The target was a bacterial protein containing a LuxR-type helix-turn-helix domain, and the binder was an antibody Fv.

Target sequence: MQYKNKLKHINIKNGILLLAEKFNLTLSEKKVIYYIAAGLSVKSCSNLLDRNIKTISTQKRSAYRKMAITTDVELIHLMLTEFSISIEIT

Starting design: VH: EVQLVQSGAEVKKPGESLKISCKGSGYNSTNYPIGWVRQMPGKGLEWMGMIYFGFGRIYYSEKFKVQVTISADKSISTAYLQWSSLKASDTAMYYCARTPFGRFFYIDYWGQGTLVTVSS VL: DIVMTQTPLSLSVTPGQPASISCRSSQSLLNSLGRTLLHWYLQKPGQSPQLLIYEVSNRFSGVPDRFSGSGSGTDFTLKISRVEAEDVGVYYCMQSLRLPETFGQGTKVEIK

Predicted starting complex, target first:
């Protein structure tokens, strides 16, 4: 049980930090991707970060292009399979 | 046992197309991207790109982005490297490898290599 | 791209003597989780590369303990405490912190 809990422990912030390093995301892109991964819509990110929706959408699209993904589900899967779960197994 | 088995050596002329393969066995291929590494005669190792079987995500080094196509057939655990029109400068040894993934931040297993010779 | 620079590019060693290979990166290889993503490979004559050392100092399965790695940040060293005939080949350092992953130029190790 304790061993499996370590394997399931996911830190969204750590996952985004690793993705940002690997794929050379800008600070602005990293912030947007962090909140998208936390479940916020583009509109919610716009309000939270005080940036217009087109700016948020452009930053999200730019980050997704760098990571070769197109959907929010793919972002979550990338974090869970490639960075979060594997980090806890060692 | 983890194995990466590549297709055999190729002798081609400039302008011909080519597709070489790398079949993984002895592990769950959806857990490991397959990468491609070029070694020109007498030269060092150059990472070309990789493909993640689970989503078909493909990452290219900018140097190789328009020169080759990386693809895969998940059902047979096989990755491919493809040229639409070979040049003499494509003459090299091509290795496939399990590229960094998750807690494995390193290449751990390599294929035997495929020698591609392009000459007129 | 992160540039990896190896020195020396060639090394002739008397059998049984130590060997040391240096690798320098153009930027720190320390990731956000405190792991340093520098690795060493050996390509023996006529063979594929094989993993020797991962994350600076960890020997891969089956690698003899005469191989050791050290370093941090941008400066790294691979040491062979007593070179044997089977250690002949080209040694590469490699970083996996950022895409594209990059290799050093290689260090050819030969026996005198």
């Amino acid at each position: 049980m304790q061993y499996k809990n370590k394997l399931k422990h996911i830190n969204i912030k750590n996952g985004i930090l690793l993705l940002a390093e690997k794929f050379n995301l800008t600070l602005s892109e990293k912030k947007v991707i962090y909140y998208i991964a936390a479940g916020l819509s583009v509109k919610s990110c716009s309000n939270l970060l005080d940036r217009n929706i087109k700016t948020i959408s452009t930053q999200k699209r730019s980050a997704y292009r760098k990571m070769a993904i197109t959907t929010d589900v793919e972002l979550i899967h990338l974090m869970l399979t490639e960075f979060s779960i594997s980090i806890e197994i060692t | 046992e983890v194995q990466l088995v590549q297709s055999g050596a190729e002798v081609k002329k400039p302008g011909e197309s080519l597709k070489i393969s790398c079949k993984g066995s002895g592990y769950n291929s959806t857990n490991y991207p397959i990468g491609w590494v070029r070694q020109m005669p007498g030269k060092g190792l150059e990472w070309m790109g990789m493909i993640y079987f689970g989503f078909g995500r493909i990452y290219y080094s900018e140097k190789f982005k328009v020169q080759v196509t990386i693809s895969a057939d998940k059902s047979i655990s096989t990755a491919y490297l493809q040229w639409s029109s070979l040049k003499a400068s494509d003459t090299a040894m091509y290795y496939c490898a399990r590229t960094p993934f998750g807690r494995f931040f390193y290449i751990d297993y390599w294929g035997q290599g495929t020698l591609v010779t392009v000459s007129s | 791209d992160i540039v990896m620079t190896q020195t020396p590019l060639s090394l002739s060693v008397t059998p049984g003597q130590p060997a040391s290979i240096s690798c320098r990166s153009s930027q720190s290889l320390l990731n956000s989780l405190g792991r340093t993503l520098l690795h060493w490979y050996l390509q023996k004559p006529g063979q594929s590369p094989q993993l020797l050392i991962y994350e600076v100092s960890n020997r891969f399965s089956g690698v003899p303990d005469r191989f050791s790695g050290s370093g941090s940040g941008t400066d790294f060293t691979l040491k062979i405490s007593r070179v044997e005939a089977e250690d002949v080949g080209v040694y590469y350092c490699m970083q996996s912190l950022r895409l594209p992953e990059t290799f050093g130029q290689g260090t050819k190790v030969e026996i005198k």

The site was mostly helical, with the light chain meeting the target between Asn14 and Asn24, and the heavy chain meeting Phe23 and residues between Met67 and Glu82. Binder residues carry H: for the heavy chain or L: for the light chain, and unprefixed residues belong to the target. Numbering is sequential along each chain. Every structure and outcome here was computed, and none was measured in an experiment.

## Variant 1

Replacing L:Leu33 with His and L:Arg98 with Trp was computed to be strongly negative for binding relative to the start. The leucine had rested against Asn14 and Leu18, and the arginine had hydrogen-bonded to Asn24 and the Glu21 backbone. The variant could not be placed reliably on the target, so its contacts were unknown. It was dropped.

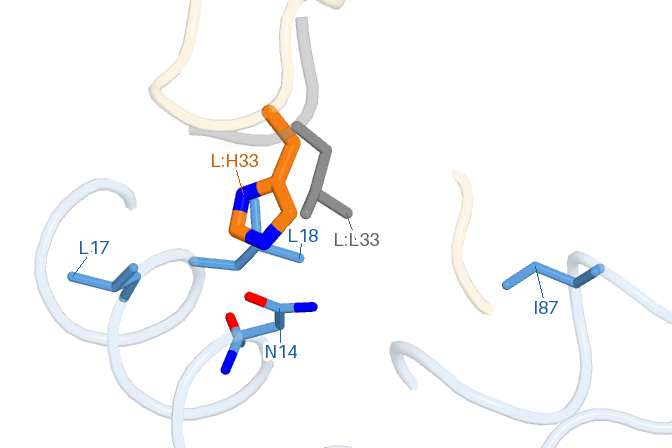
L:Leu33 to His near target Asn14, Leu17 and Leu18, with the old side chain gray, the new one orange and target residues blue. These views use one predicted model apiece and draw its polar contacts as dashes; a bond that most other predictions lack is treated as absent in the text.

## Variant 2

With H:Phe55 to Thr and H:Arg103 to Lys, predicted binding was essentially no different. Threonine only grazed His77, where the ring had packed, and neither residue at H:103 held a steady contact. H:Arg57 left Leu78 but gained a salt bridge to Glu74, so losses and gains may have balanced. The starting design was retained.

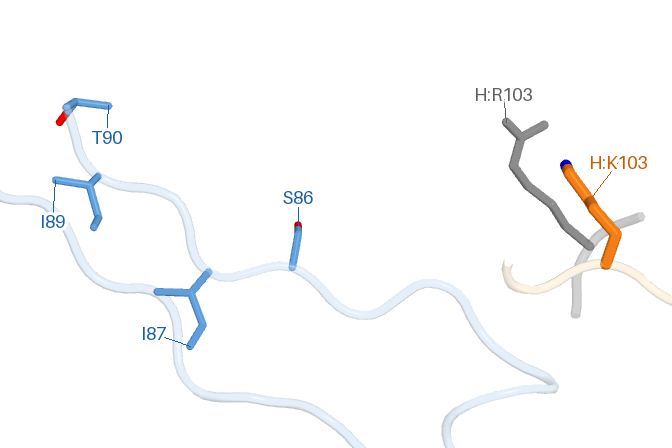
H:Arg103 to Lys near target Ser86, Ile87 and Ile89.

## Variant 3

Incorporating H:Tyr52 to Ser and H:Phe105 to Leu boosted predicted affinity. In CDR-H2, tyrosine had only brushed Thr81 and Glu82, whereas serine hydrogen-bonded to Glu82, perhaps because its shorter reach suited the carboxylate. Neither residue at H:105 engaged the target steadily, and H:Arg57 gained a hydrogen bond to His77. Both replacements were carried forward, their separate effects unknown.

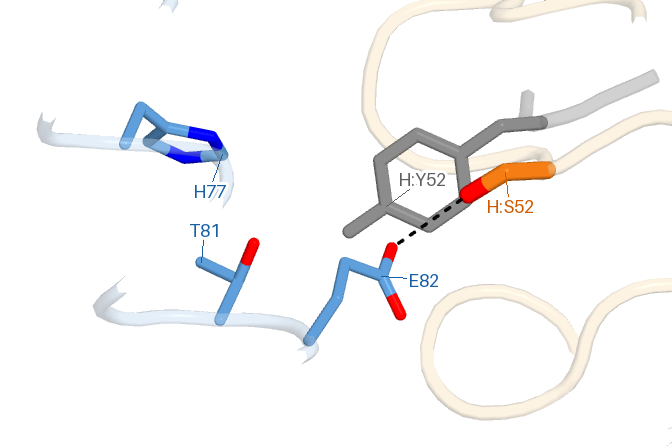
H:Tyr52 to Ser near target His77, Thr81 and Glu82.

## Variant 4

The variant with H:Pro100 to Tyr and H:Gly102 to Glu underperformed the best design so far in modelled binding. Neither CDR-H3 position made firm contact before or after, but H:Phe101 between them lost Phe23 and Leu78. Removing proline and glycine may have reshaped the loop, and the new carboxylate may have repelled Glu82. Neither was kept.

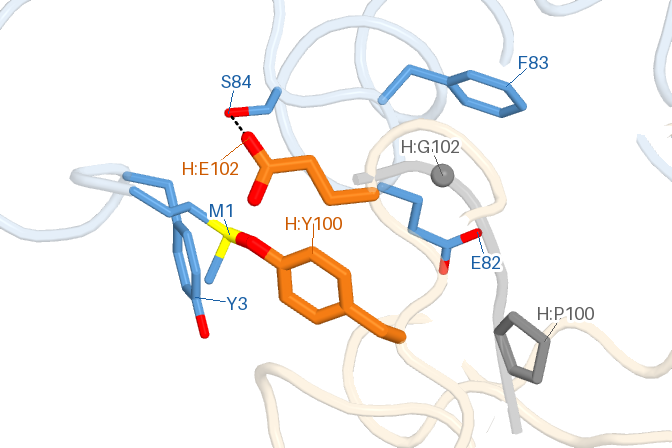
H:Pro100 to Tyr and H:Gly102 to Glu near target Glu82, Phe83 and Ser84.

## Variant 5

After H:Tyr59 to Phe, L:Leu97 to Glu and L:Arg98 to Asn, the binder was expected to bind far more loosely. No dependable bound arrangement emerged. The replacements removed the hydroxyl that had bonded to the Met67 backbone, put an acid where leucine had touched Glu21, and shortened the side chain spanning Glu21 and Asn24. Any could have contributed, and all were discarded.

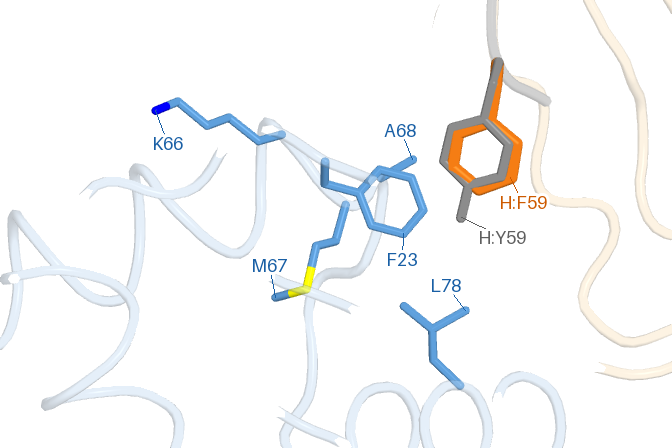
H:Tyr59 to Phe near target Phe23, Met67 and Ala68.

## Variant 6

The replacements were H:Pro33 to Tyr and L:Ser32 to Ala, and the computed verdict was stabilizing for binding. Proline in CDR-H1 had made no lasting contact, while tyrosine lay against Glu82 and hydrogen-bonded to it. Alanine gave up serine's side-chain bond to Glu21 but kept the backbone bond and the Leu17 contact. H:Phe55 gained Thr81 and Glu82, while H:Phe101 lost several hydrophobic contacts. Both replacements were adopted.

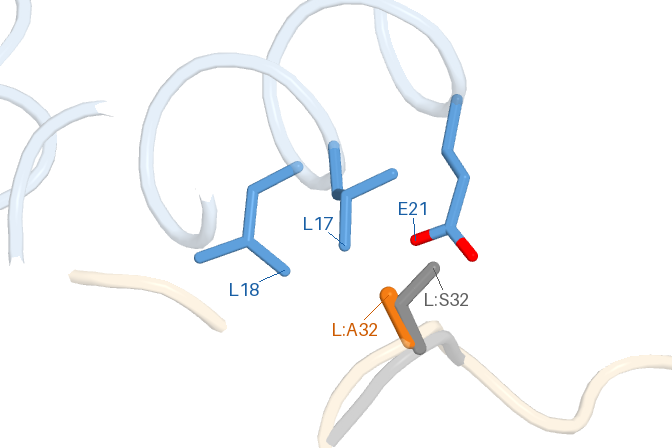
L:Ser32 to Ala near target Leu17, Leu18 and Glu21.

## Variant 7

Against the best design so far, H:Gly102 to Trp, L:Arg98 to His and L:Leu99 to Trp were together computed as negative for binding. The backbone hydrogen bond from H:102 to Glu82 disappeared, histidine lost arginine's bonds to Glu21 and Asn24, and L:Trp99 stopped packing against Lys22. The binder shifted, possibly to accommodate the bulky rings. The variant was dropped.

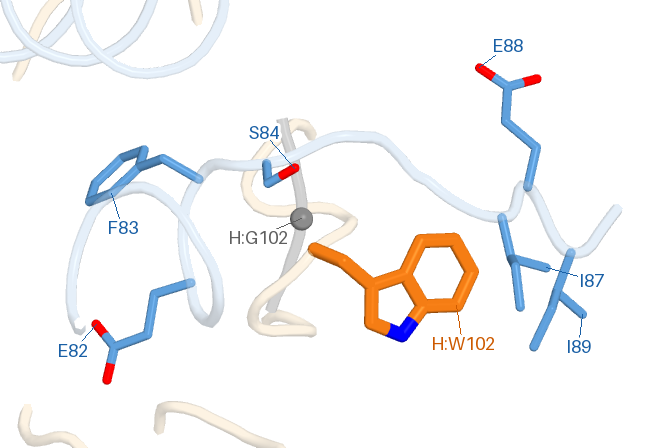
H:Gly102 to Trp near target Glu82, Phe83 and Ser84.

## Variant 8

With H:Arg103 to Lys and L:Ala32 to Ser, the modelled interface bound about as well as before. Lysine kept the Leu18 contact and added Ile85, and serine made the same contacts as alanine with Leu17 and Glu21. Either small residue seemed acceptable at L:32. The best design so far was unchanged.

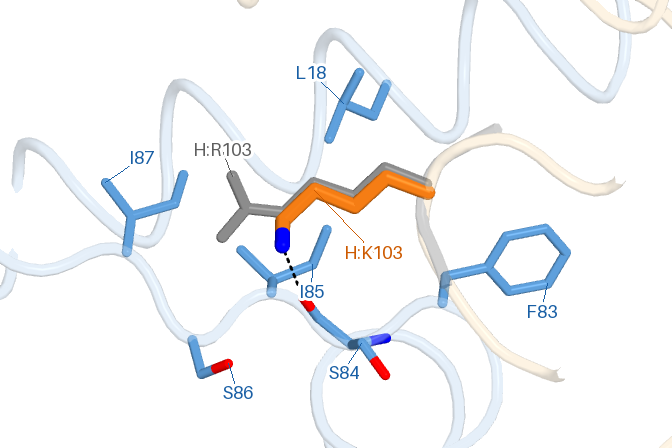
H:Arg103 to Lys near target Leu18, Ser84 and Ile85.

## Variant 9

Incorporating H:Phe55 to Ser and H:Tyr59 to Phe did not appreciably alter predicted affinity. Serine traded packing against His77, Thr81 and Glu82 for a hydrogen bond to Glu82. H:Phe59 lost the bond to Met67 but still lay against Phe23, Met67 and Ala68, suggesting that the ring mattered more than its hydroxyl. Neither replacement was carried forward.

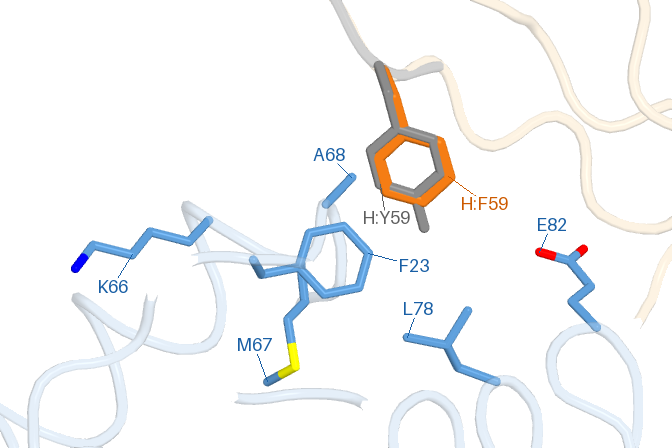
H:Tyr59 to Phe near target Phe23, Met67 and Ala68.

## Variant 10

The variant with H:Arg57 to Phe, H:Gly102 to Asn and H:Arg103 to Leu fell far below the best design so far in predicted binding. H:Arg57 had paired its charge with Glu82, bonded to His77 and touched Ile69 and Leu78, whereas phenylalanine held no contact. Asparagine lost the Glu82 backbone bond, and leucine lost Leu18. The binder moved, plausibly because its hold around Glu82 was disrupted. Nothing was kept.

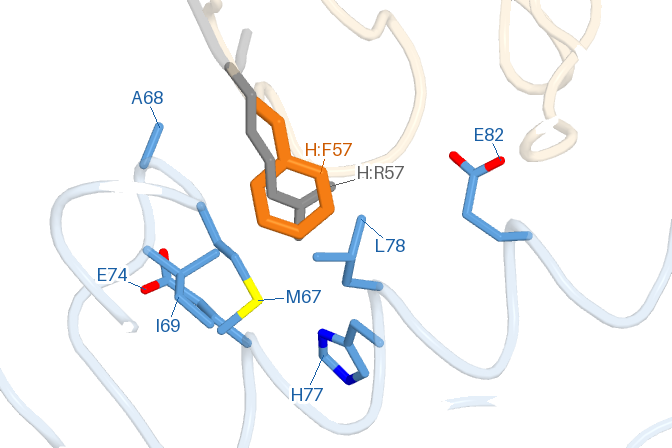
H:Arg57 to Phe near target Ile69, His77, Leu78 and Glu82.

## Variant 11

After H:Phe101 to Tyr and H:Arg103 to Asn, the binder was expected to bind much as before. Tyrosine rested on Glu82 as phenylalanine had, and asparagine preserved the Leu18 contact while its backbone bonded to Lys22. The preserved packing may explain the even result. The pair was not adopted.

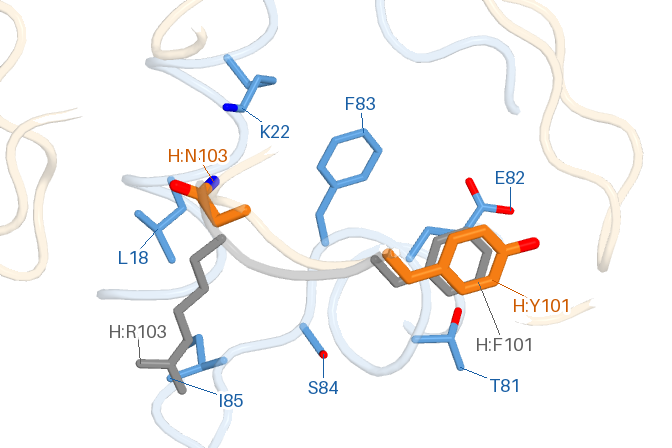
H:Phe101 to Tyr and H:Arg103 to Asn near target Leu18, Lys22 and Glu82.

## Variant 12

The replacements were H:Phe101 to Tyr, L:Leu33 to Tyr and L:Glu101 to Asp, and the computed verdict was stabilizing for binding. H:Tyr101 stayed on Glu82. In CDR-L1, L:Tyr33 kept Asn14 and Leu18 and also reached Gly15, hydrogen-bonding to its backbone. In CDR-L3, aspartate formed a salt bridge with Lys22, which the glutamate had by then stopped holding. Either new polar contact could have helped, and all three replacements went forward.

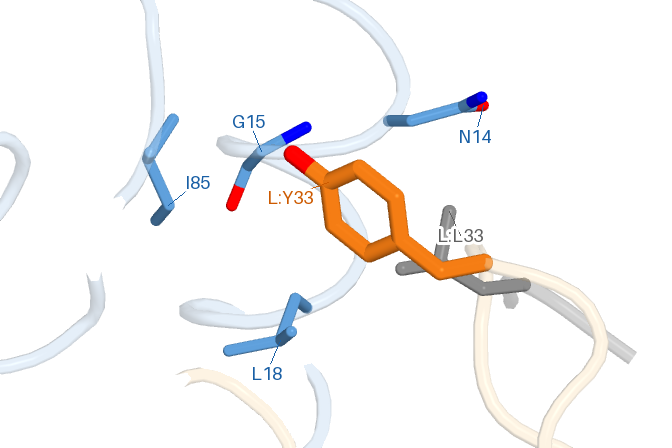
L:Leu33 to Tyr near target Asn14, Gly15 and Leu18.

## Variant 13

Together, H:Arg57 to Tyr, H:Gly102 to Tyr and L:Arg98 to Thr were computed as strongly negative for binding. The old residues had supplied, respectively, the Glu82 salt bridge, the Glu82 backbone bond and packing against Asn24. The new complex was too uncertain to interpret, and the variant was discarded.

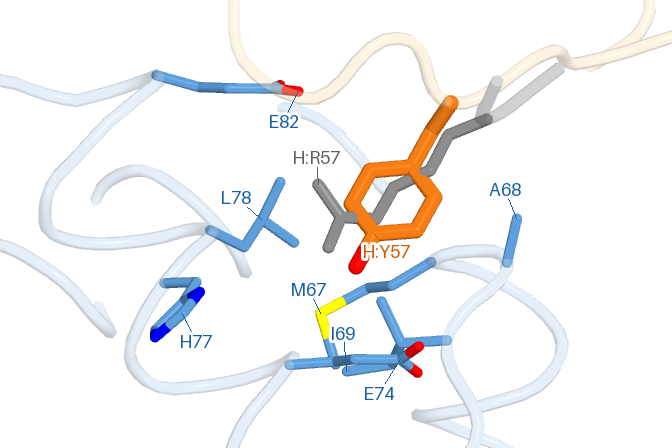
H:Arg57 to Tyr near target Ala68, Ile69, Leu78 and Glu82.

## Variant 14

With H:Tyr101 to Gly and H:Arg103 to Lys, the modelled interface bound far worse. Glycine scarcely reached Glu82, and H:Tyr33 also lost its packing there. Lysine kept Leu18 but exchanged the Phe83 backbone bond for a bond to Ser84. Its earlier tolerance pointed toward the missing ring, though that replacement was not isolated. Both were dropped.

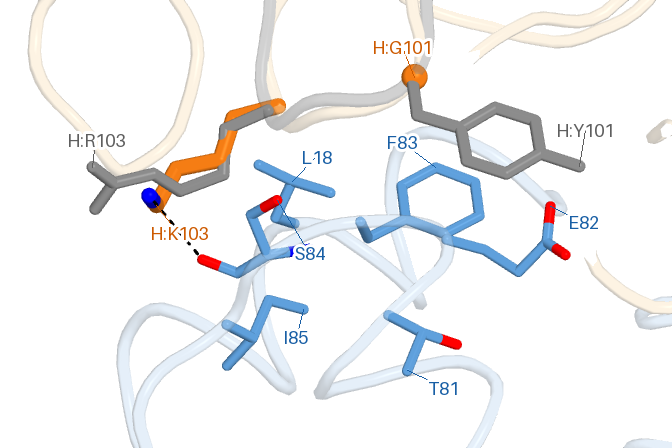
H:Tyr101 to Gly and H:Arg103 to Lys near target Leu18, Glu82, Phe83 and Ser84.

## Variant 15

Incorporating H:Tyr101 to Arg and H:Gly102 to Val sharply reduced predicted affinity. Arginine bonded to the Thr81 backbone instead of covering Glu82, and valine lost glycine's backbone bond. The bonds from H:Ser52 to Glu82 and H:Arg103 to Phe83 also vanished, suggesting that CDR-H3 no longer fitted the helix end. Neither replacement was kept.

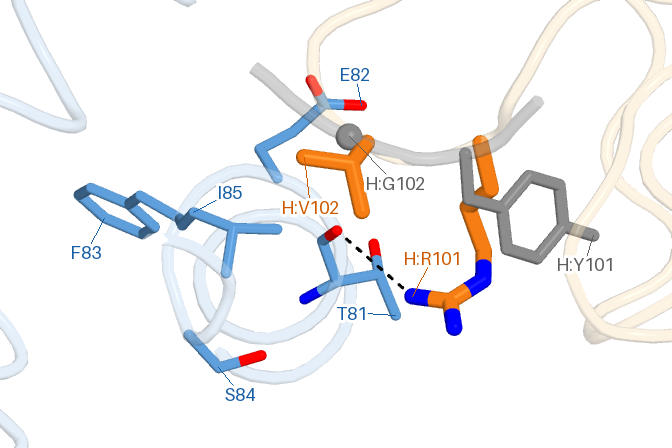
H:Tyr101 to Arg and H:Gly102 to Val near target Thr81, Glu82 and Phe83.

## Variant 16

The variant with H:Tyr101 to Arg and L:Ser96 to Arg greatly underperformed the best design so far in predicted binding. Both positions kept their contacts, with Glu82 and Lys22 respectively, so those did not explain the result. Elsewhere, H:Tyr33 lost its Glu82 packing and L:Asp101 lost its salt bridge, perhaps disturbed by added positive charge near Lys22. The variant was dropped.

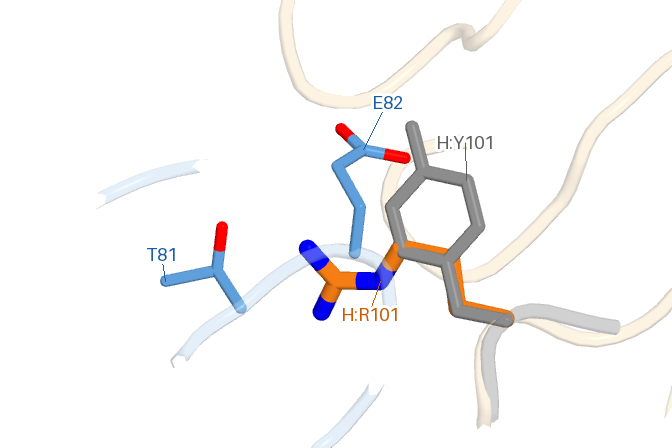
H:Tyr101 to Arg near target Thr81 and Glu82.

## Variant 17

After L:Leu30 to Val and L:Leu99 to Val, binding was expected to stay about the same. Position L:30 went from no steady contact to grazing Glu21. L:Val99 preserved the Lys22 backbone bond and the packing against Lys22 and Phe23, adding a backbone bond to Asn24. A smaller aliphatic residue seemed sufficient there, but neither replacement was adopted.

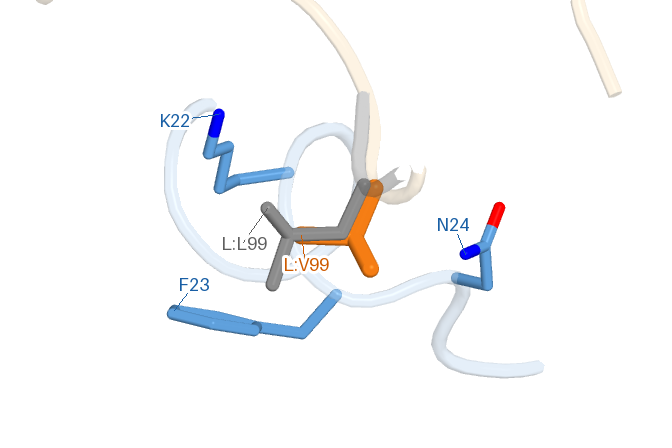
L:Leu99 to Val near target Lys22, Phe23 and Asn24.

## Variant 18

The replacements were H:Tyr59 to Leu and H:Arg103 to His, and the computed verdict was strongly destabilizing for binding. Leucine kept Phe23 but lost Met67 and Ala68, probably lacking the ring's reach. Histidine kept Leu18, but its backbone bonded to Glu82 instead of Phe83, and H:Ser52 lost its Glu82 bond. Either replacement could have been responsible, and both were discarded.

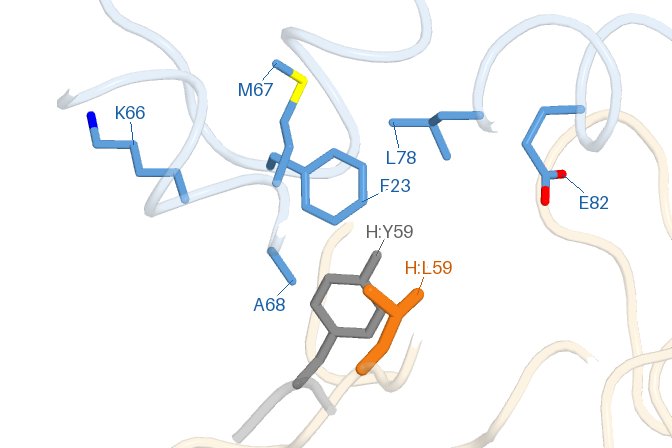
H:Tyr59 to Leu near target Phe23, Met67 and Ala68.

## Final design

The best design overall was variant 12, predicted to bind far better than the start. It carried H:Pro33 to Tyr, H:Tyr52 to Ser, H:Phe101 to Tyr, H:Phe105 to Leu, L:Ser32 to Ala, L:Leu33 to Tyr and L:Glu101 to Asp, and its interface was modelled with confidence.

Final sequence: VH: EVQLVQSGAEVKKPGESLKISCKGSGYNSTNYYIGWVRQMPGKGLEWMGMISFGFGRIYYSEKFKVQVTISADKSISTAYLQWSSLKASDTAMYYCARTPYGRFLYIDYWGQGTLVTVSS VL: DIVMTQTPLSLSVTPGQPASISCRSSQSLLNAYGRTLLHWYLQKPGQSPQLLIYEVSNRFSGVPDRFSGSGSGTDFTLKISRVEAEDVGVYYCMQSLRLPDTFGQGTKVEIK

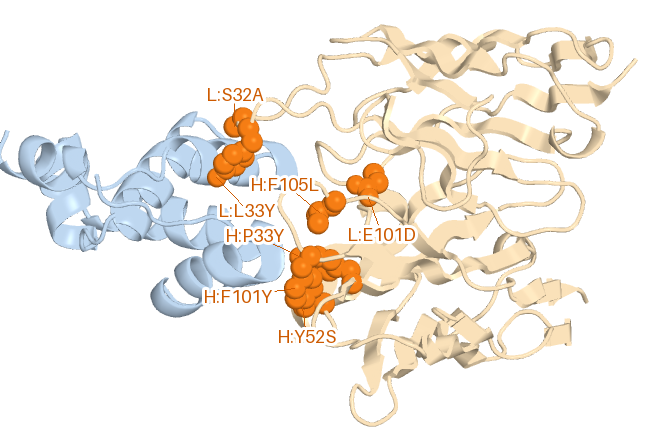
The final complex, with the target pale blue, the binder pale orange and side chains that differ from the start as orange spheres.

## What the target wants

Because replacements always came in groups, the preferences at single positions are inferences. The predictions favored surrounding Glu82 with hydrogen-bond donors at H:33 and H:52, an arginine at H:57 and an aromatic ring at H:101. They also favored glycine at H:102, where the CDR-H3 backbone paired with the helix end, and an aromatic ring at H:59 spanning Phe23, Met67 and Ala68.

On the light chain, they favored tyrosine at L:33 against Asn14, Gly15 and Leu18, arginine at L:98 beside Asn24, an aliphatic residue at L:99 against Lys22 and Phe23, and aspartate at L:101 paired with Lys22. They tolerated alanine or serine at L:32, small hydroxyl residues at H:55 and, in some combinations, lysine or asparagine at H:103.

The predictions argued against removing the ring at H:59 or H:101 and against replacing H:Arg57, H:Gly102 or L:Arg98, since every variant that did so was computed to bind worse.